The binder, a nanobody, covers a patch of loops on serine acetyltransferase from Paraburkholderia, where small hydrophobic side chains and exposed backbone lie among charged residues. Every structure and binding outcome here comes from computation rather than measurement.

Target sequence: MSLWTRAKLCLIDNPRGSMMVGLYRLAHQASVKKRGLSGFNLIWAVPVLLGYKYLTELVLGYEIPAATKIGQGFRIHHGYGIVINKHAIFGKNVDIRHGVTVGCKMLTDGTQGPSPVIEDDVELGANSVIIGGITIGQGAKIGAAAVVTRDVPPRAVMIGNPARQIR

Starting nanobody: QVQLVETGGGSVQAGDSLTLSCAASERTISKYVMGWYRQVPGKEREPVAALRSRRGYTNYADSVEGRFTISRDNAKNTMYLRMSSLKPEDTAVYYCAAREFGSGDADYDYWGQGTQVTVSS

Co-folded model of the target and the binder:
């Protein structure tokens, strides 16, 4: 097997997910520098952020805002149709698949509530929905298409709509 | 049931700093998801800052990020809001709020009585 063929196979394994994470990491730096408030930072940071938003949302078909706080080791699998609210927090080593929604909801007093906290080592299954000011505990596994609107204990396995713990 | 008491409010000049405290009746406030809200008379109560988990994840409203810091001292059973670079628009009644982690509902169940913060230009 040629070295070229092996390199091509490595690029196929998770090239889209690796690119999406890389794009986010670069854009996140720009979002931090934009908050630094110098005119020089605005000259380069604003075009970078606009380019990131256009490329990811309109061309590549996902929404991972540059300002979102995402820990190291984030892995994206396939990645089409991911929609994340910028106020969500992701810990370390979180795996996320395509079609996942992580968002806020309105509180009972009519105000917009906070977004979810996804703790370390969580796996978010394809097309799952995580909504509200809830916490997904460390090491939890959210099953494909699960709809999670309540806190999830650490290491729990959740399935269904509404999601319930099966393990 | 936890009872929450806010202290530390007062009148200050724009640019000043002020630290609010929220004392909880229960000894182990680390069990709670806690946060600060504020309300200007005639407007809806709005979130300011939150301690989102036992691991210390925090959120801030866009209007206060970089200026306010939320923290917790479990030994003193107290949550704090350190407010710096205060502006006249930060004038409001500040409330602390709490819910137990895992209570099944994302809404806050327990609220303090509030403390007035006034920022003069």
């Amino acid at each position: 097997m040629s070295l070229w063929t092996r390199a091509k196979l490595c690029l196929i394994d998770n090239p889209r997910g690796s690119m999406m994470v890389g794009l986010y990491r670069l854009a996140h730096q720009a979002s931090v520098k934009k908050r630094g408030l110098s005119g020089f930072n605005l000259i380069w940071a604003v075009p970078v952020l606009l380019g990131y938003k256009y490329l990811t949302e309109l061309v590549l078909g996902y929404e991972i805002p540059a300002a979102t706080k995402i820990g190291q080791g984030f892995r994206i699998h396939h990645g089409y149709g991911i929609v994340i609210n910028k106020h969500a927090i992701f810990g370390k080593n979180v795996d996320i698949r395509h079609g996942v929604t992580v968002g806020c909801k309105m509180l009972t007093d009519g105000t917009q509530g906070p977004s979810p906290v996804i703790e370390d080592d969580v796996e978010l299954g394809a097309n799952s929905v995580i909504i509200g000011g809830i916490t997904i505990g460390q090491g939890a596994k959210i099953g494909a298409a699960a709809v999670v609107t309540r806190d999830v204990p650490p290491r729990a396995v959740m399935i269904g709509n509404p999601a319930r713990q099966i393990r | 049931q936890v009872q929450l008491v806010e202290t530390g409010g007062g009148s200050v000049q724009a640019g000043d700093s002020l630290t609010l405290s929220c004392a909880a009746s229960e000894r182990t406030i680390s069990k709670y998801v806690m946060g600060w809200y504020r309300q200007v008379p005639g407007k809806e109560r709005e979130p300011v800052a939150a301690l989102r988990s036992r691991r210390g994840y925090t959120n801030y409203a866009d209007s206060v990020e970089g200026r306010f810091t939320i923290s917790r001292d479990n030994a003193k059973n107290t949550m704090y809001l350190r407010m710096s670079s205060l502006k006249p628009e930060d004038t409001a009644v500040y409330y602390c709020a709490a819910r137990e982690f895992g209570s099944g509902d994302a809404d806050y169940d327990y609220w303090g009585q509030g403390t007035q913060v006034t920022v003069s230009s």

Numbering is sequential along each chain and follows no antibody scheme. Every swap is made in the nanobody's current lead, initially the starting design.

## Trial 1: Arg52

Binder Arg52, in CDR2, rests against target Pro114, Val117 and Gly133 and hydrogen-bonds to Ser115 and Thr135. Is binding gained or reduced with R52G?

Result: Reduced, the prediction says. No reliable placement emerges, probably because glycine cannot fill the space or reach the Ser115 backbone.

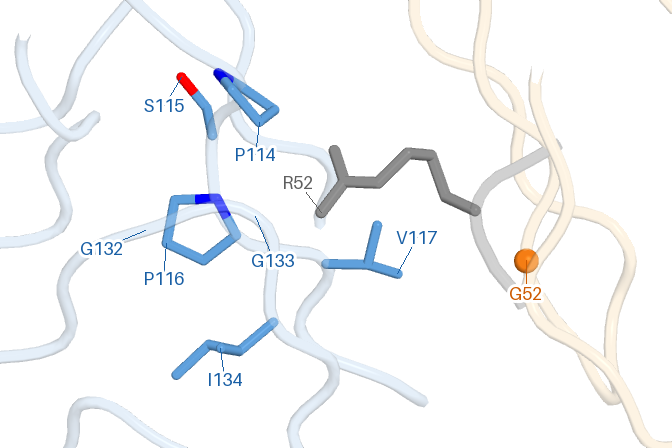
R52G near target Pro114, Ser115, Val117 and Gly133, with the old side chain gray, the new orange and the target blue. Here and below, any dashes link polar atoms that lie close in one sampled model; the discussion ignores those that don't recur across predictions.

## Trial 2: Arg55 and Ser103

Binder Arg55 touches target Glu119, salt-bridges Asp120 and hydrogen-bonds to Gln138; Ser103, in CDR3, grazes target Asp151. Is R55K+S103G worse at binding than the current lead?

Result: No, it is predicted to be better and becomes the lead. Lys55 keeps the salt bridge, Gly103 bonds backbone to backbone with Asp151, and the framework reaches target Leu107 and Thr108. Glycine may let the loop settle closer, though neither swap is tested alone.

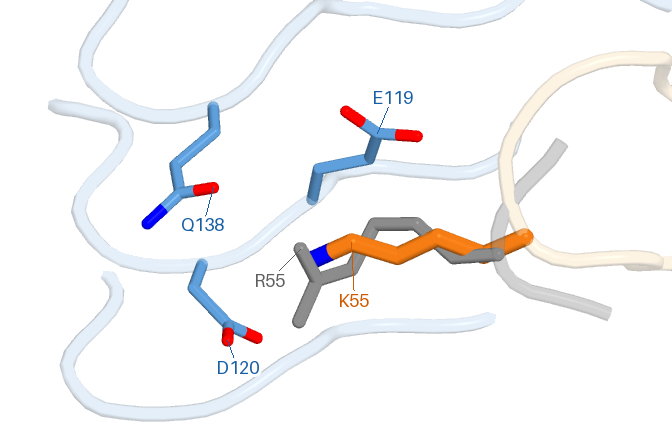
R55K beside target Glu119, Asp120 and Gln138.

## Trial 3: Phe101, Gly104 and Asp105

In CDR3, Phe101 lies against target Asp151, Val152 and Pro153; Gly104 skims Ile134, Thr149 and Arg150; and Asp105 touches Gly132 and hydrogen-bonds to the Gly133 backbone. How does F101R+G104D+D105S change affinity?

Result: It probably lowers it sharply. The modelled complex is uncertain. Losing Asp105's hydrogen bond may contribute, but the swaps cannot be separated.

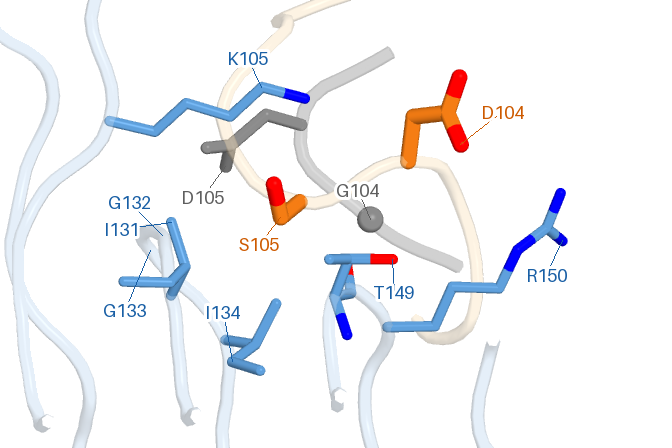
G104D and D105S near target Gly132, Gly133, Ile134 and Arg150.

## Trial 4: Phe101

Would F101L, replacing only the binder ring that meets target Asp151, Val152 and Pro153, make the binder better?

Result: Probably not; it looks worse, with no dependable docking. Hydrophobic character alone seems insufficient here, and the contacts do not explain why.

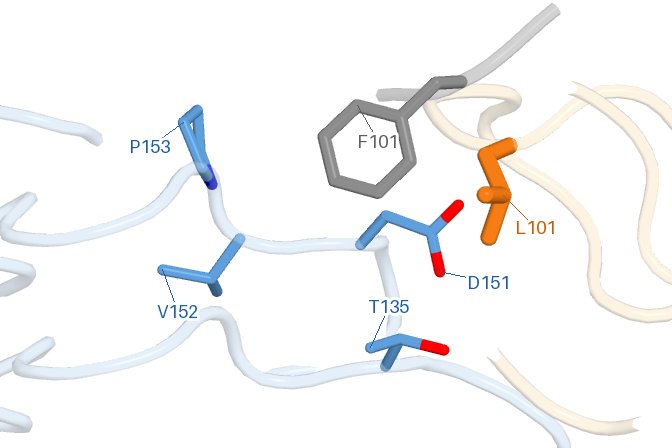
F101L beside target Asp151, Val152 and Pro153.

## Trial 5: Asn59 and Gly104

Binder Asn59 brushes target His87, Ile89, Ser115 and Val117, while Gly104 skims Ile134, Thr149 and Arg150. Is N59L+G104N an upgrade or a downgrade for binding?

Result: Neither; it is a predicted sideways move, and the lead stays. Leu59 settles against Ile89 and Val117, and Asn104 meets Ile134 and hydrogen-bonds to the Thr149 backbone. Binder Asp105 rearranges its contacts, perhaps offsetting those gains.

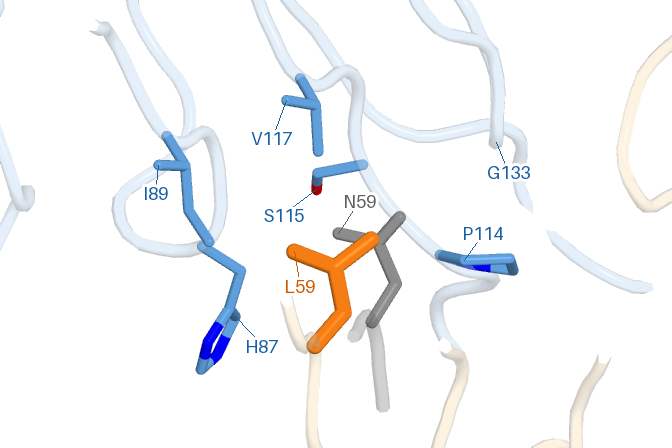
N59L near target His87, Ile89 and Val117.

## Trial 6: Arg99

Binder Arg99, in CDR3, forms a salt bridge with target Asp151. Is binding gained or reduced with R99E?

Result: Greatly reduced in the model, which finds no convincing fit. Facing Asp151 with another acid likely turns attraction into repulsion.

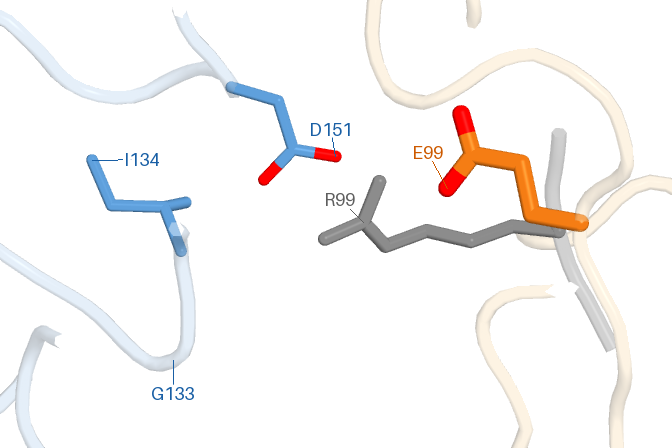
R99E laid onto the earlier design's pose, near target Gly133, Ile134 and Asp151.

## Trial 7: Tyr57 and Gly104

Binder Tyr57 covers target Ile89, Val117 and Glu119; Gly104 lies lightly against Ile134, Thr149 and Arg150. Is Y57L+G104A worse at binding than the current lead?

Result: Yes, it is predicted to be worse, and its position is unresolved. Since position 104 accepted asparagine earlier, losing the flat ring at 57 is the likelier cause, though unproven.

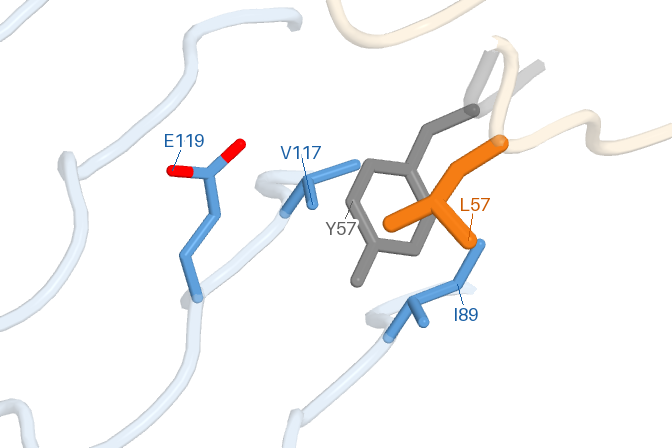
Y57L beside target Ile89, Val117 and Glu119.

## Trial 8: Gly103

Binder Gly103 shares a backbone hydrogen bond with target Asp151. How does G103T change affinity?

Result: It probably lowers it. Thr103 only grazes Arg150 and Asp151, and both the backbone bond and the framework contacts with target Leu107 and Thr108 disappear. A branched side chain may prevent the close approach glycine allows.

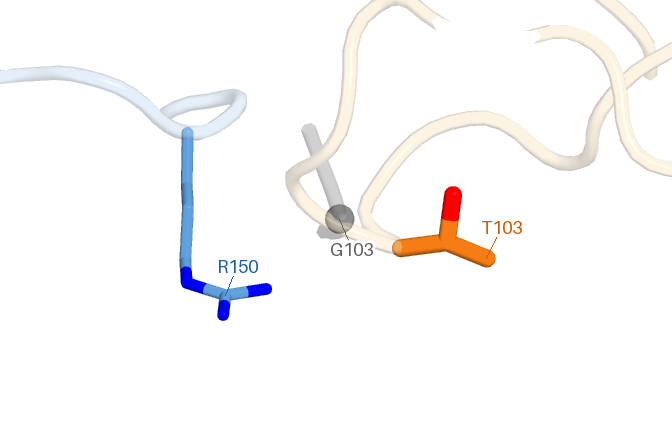
G103T beside target Arg150.

## Trial 9: Arg54, Tyr57 and Gly102

Binder Arg54 has no lasting target contact, Tyr57 covers target Ile89, Val117 and Glu119, and Gly102's backbone hydrogen-bonds to Asp151. Would R54M+Y57I+G102F make the binder better?

Result: Probably not; it looks far worse and cannot be placed reliably. Removing the ring at 57 or crowding the loop at 102 could each be responsible.

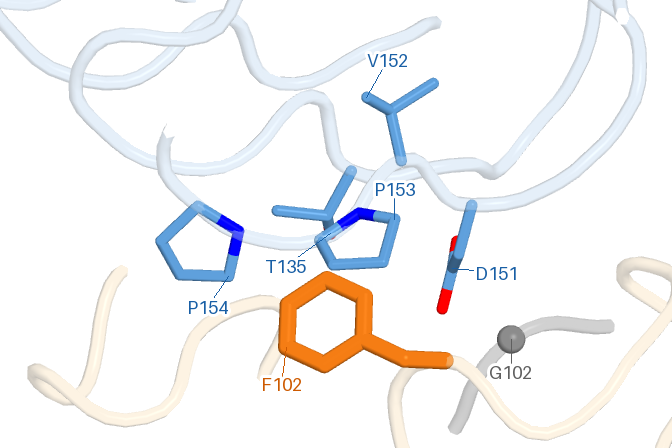
G102F near target Thr135, Asp151, Val152 and Pro153.

## Trial 10: Gly103

Is G103Y, at the binder glycine whose backbone bonds to target Asp151, an upgrade or a downgrade for binding?

Result: A predicted downgrade, with no settled binding position. Like threonine, tyrosine may disturb a turn best served by having no side chain.

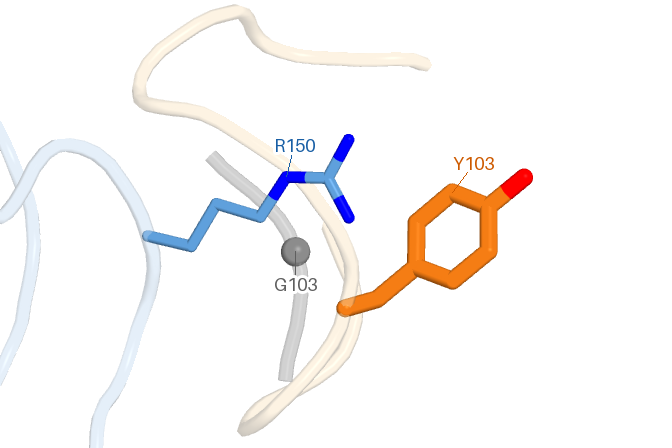
G103Y beside target Arg150.

## Trial 11: Phe101 and Gly102

Binder Phe101 meets target Asp151, Val152 and Pro153, and Gly102 bonds to Asp151 through its backbone. Is binding gained or reduced with F101D+G102S?

Result: Heavily reduced, by prediction, leaving the complex ill-defined. The new acid may repel Asp151, or serine may restrict the loop.

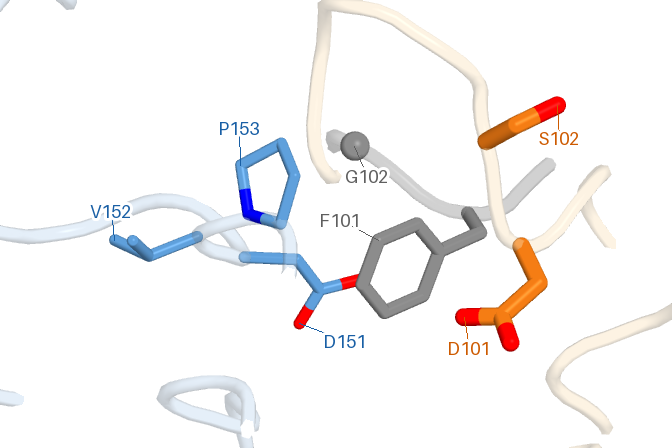
F101D and G102S laid onto the earlier design's pose, beside target Asp151, Val152 and Pro153.

## Trial 12: Lys55

Binder Lys55 salt-bridges target Asp120. Is K55E worse at binding than the current lead?

Result: No, they are computed to be comparable, and the lead stays. Glu55 loses the bridge and just brushes target Glu119. Unlike the pair at Arg99, this one seems dispensable, perhaps because water screens it.

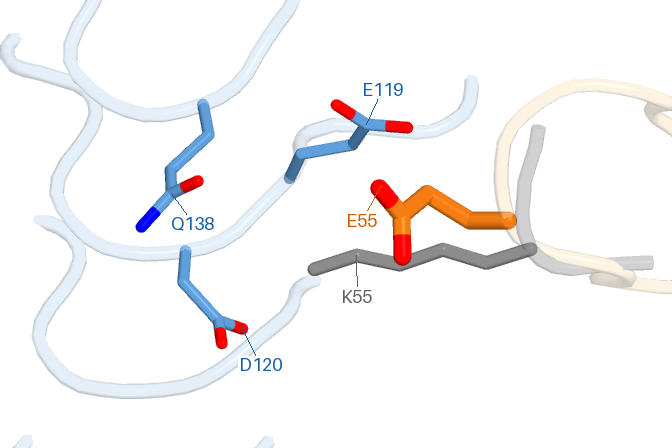
K55E near target Glu119, Asp120 and Gln138.

## Trial 13: Tyr57

Binder Tyr57 lies across target Ile89, Val117 and Glu119. How does Y57H change affinity?

Result: It probably leaves it unchanged, so tyrosine stays. His57 gives up Glu119 but still covers Ile89 and Val117, suggesting that a flat ring matters more than tyrosine's hydroxyl.

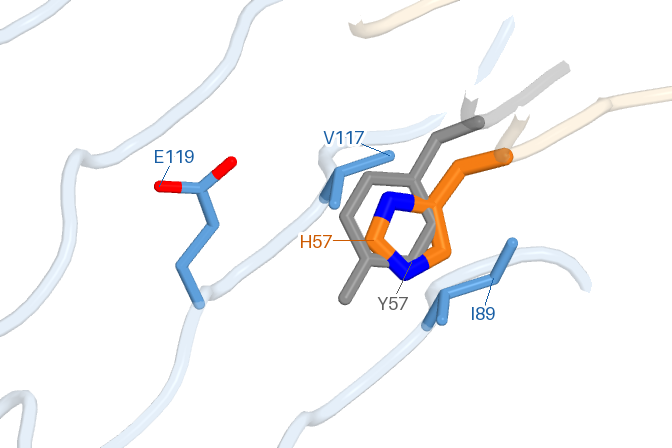
Y57H beside target Ile89, Val117 and Glu119.

## Trial 14: Ala106

Binder Ala106, in CDR3, makes no persistent contact with the target. Would A106D make the binder better?

Result: Probably, yes, and it becomes the lead. Asp106 forms a salt bridge with target Lys105, apparently exploiting a charge that alanine could not pair with.

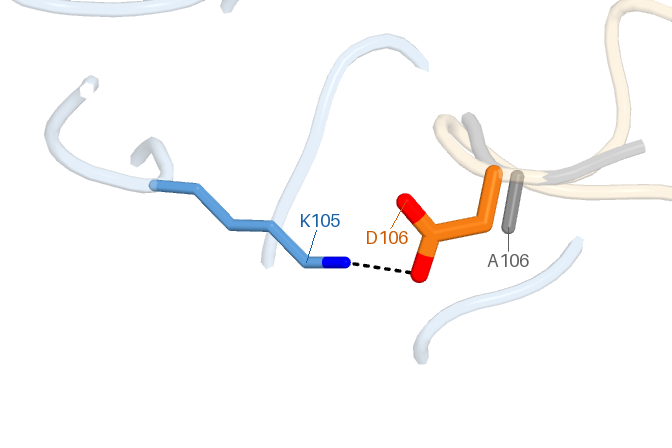
A106D beside target Lys105.

## Trial 15: Asn59

Binder Asn59 only brushes target His87, Ile89, Ser115 and Val117. Is N59W an upgrade or a downgrade for binding?

Result: A predicted upgrade, and the new lead. Trp59 presses against target His87, Gly113 and Pro114, while binder Asp62 loses its packing with His87. The broad ring likely helps by reaching surface that leucine did not cover.

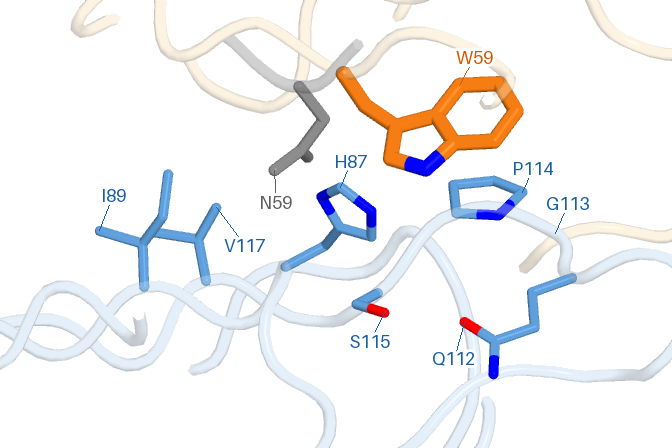
N59W near target His87, Gly113 and Pro114.

## Trial 16: Arg54, Phe101 and Asp109

Binder Arg54 and Asp109 have no regular target partners, and Phe101 now touches target Asp151 and Pro153. Is binding gained or reduced with R54E+F101P+D109A?

Result: Gained, according to the model, and the variant takes the lead. Glu54 and Ala109 stay clear of the target, and Pro101 merely grazes Asp151. Elsewhere, binder Lys55 salt-bridges target Glu119, and binder Asp62 pairs with target Lys86. Proline may hold CDR3 in a useful shape, but no swap can be credited individually.

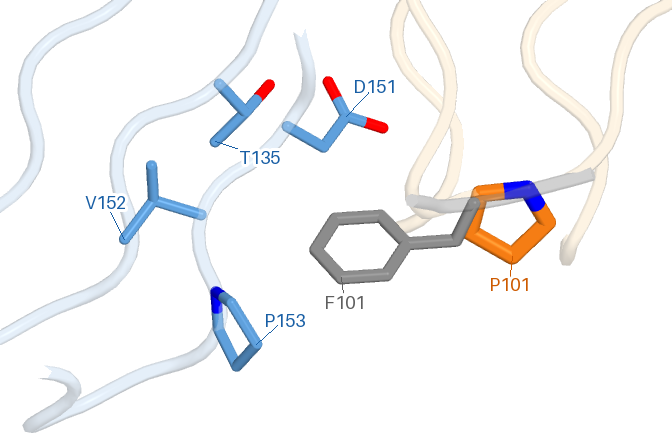
F101P near target Asp151, Val152 and Pro153.

## What does this target want?

The best design carries R54E+R55K+N59W+F101P+S103G+A106D+D109A. It is predicted to bind far better than the start, with a confidently modelled interface.

Final nanobody: QVQLVETGGGSVQAGDSLTLSCAASERTISKYVMGWYRQVPGKEREPVAALRSEKGYTWYADSVEGRFTISRDNAKNTMYLRMSSLKPEDTAVYYCAAREPGGGDDDYAYWGQGTQVTVSS

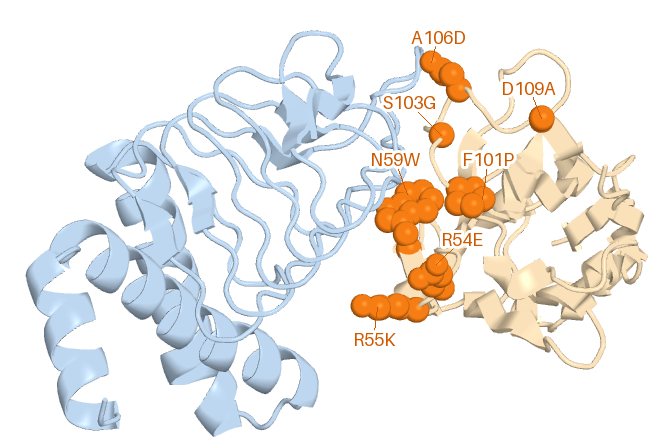
The whole final complex, with the target pale blue, the binder pale orange and side chains that differ from the start as orange spheres.

In CDR2, the predictions favor arginine at 52 to reach the target's Ser115 backbone, a flat ring at 57 over Ile89 and Val117, and tryptophan at 59 against His87, Gly113 and Pro114. Position 55 tolerates either charge.

In CDR3, they favor Arg99 and the backbones of Gly102 and Gly103 around target Asp151, with Asp106 facing target Lys105. The final model also has binder Asp105 bonding to the target's Gly133 backbone and binder Asp107 pairing with target Arg150, though neither is tested alone. Position 101 can do without a large side chain, since proline serves in the final combination.

The predictions argue against glycine at 52, an acid at 99, leucine at 101 and bulk at 103. On weaker evidence from combined swaps, they also discourage branched aliphatic residues at 57, a charge at 101 and replacing Gly102.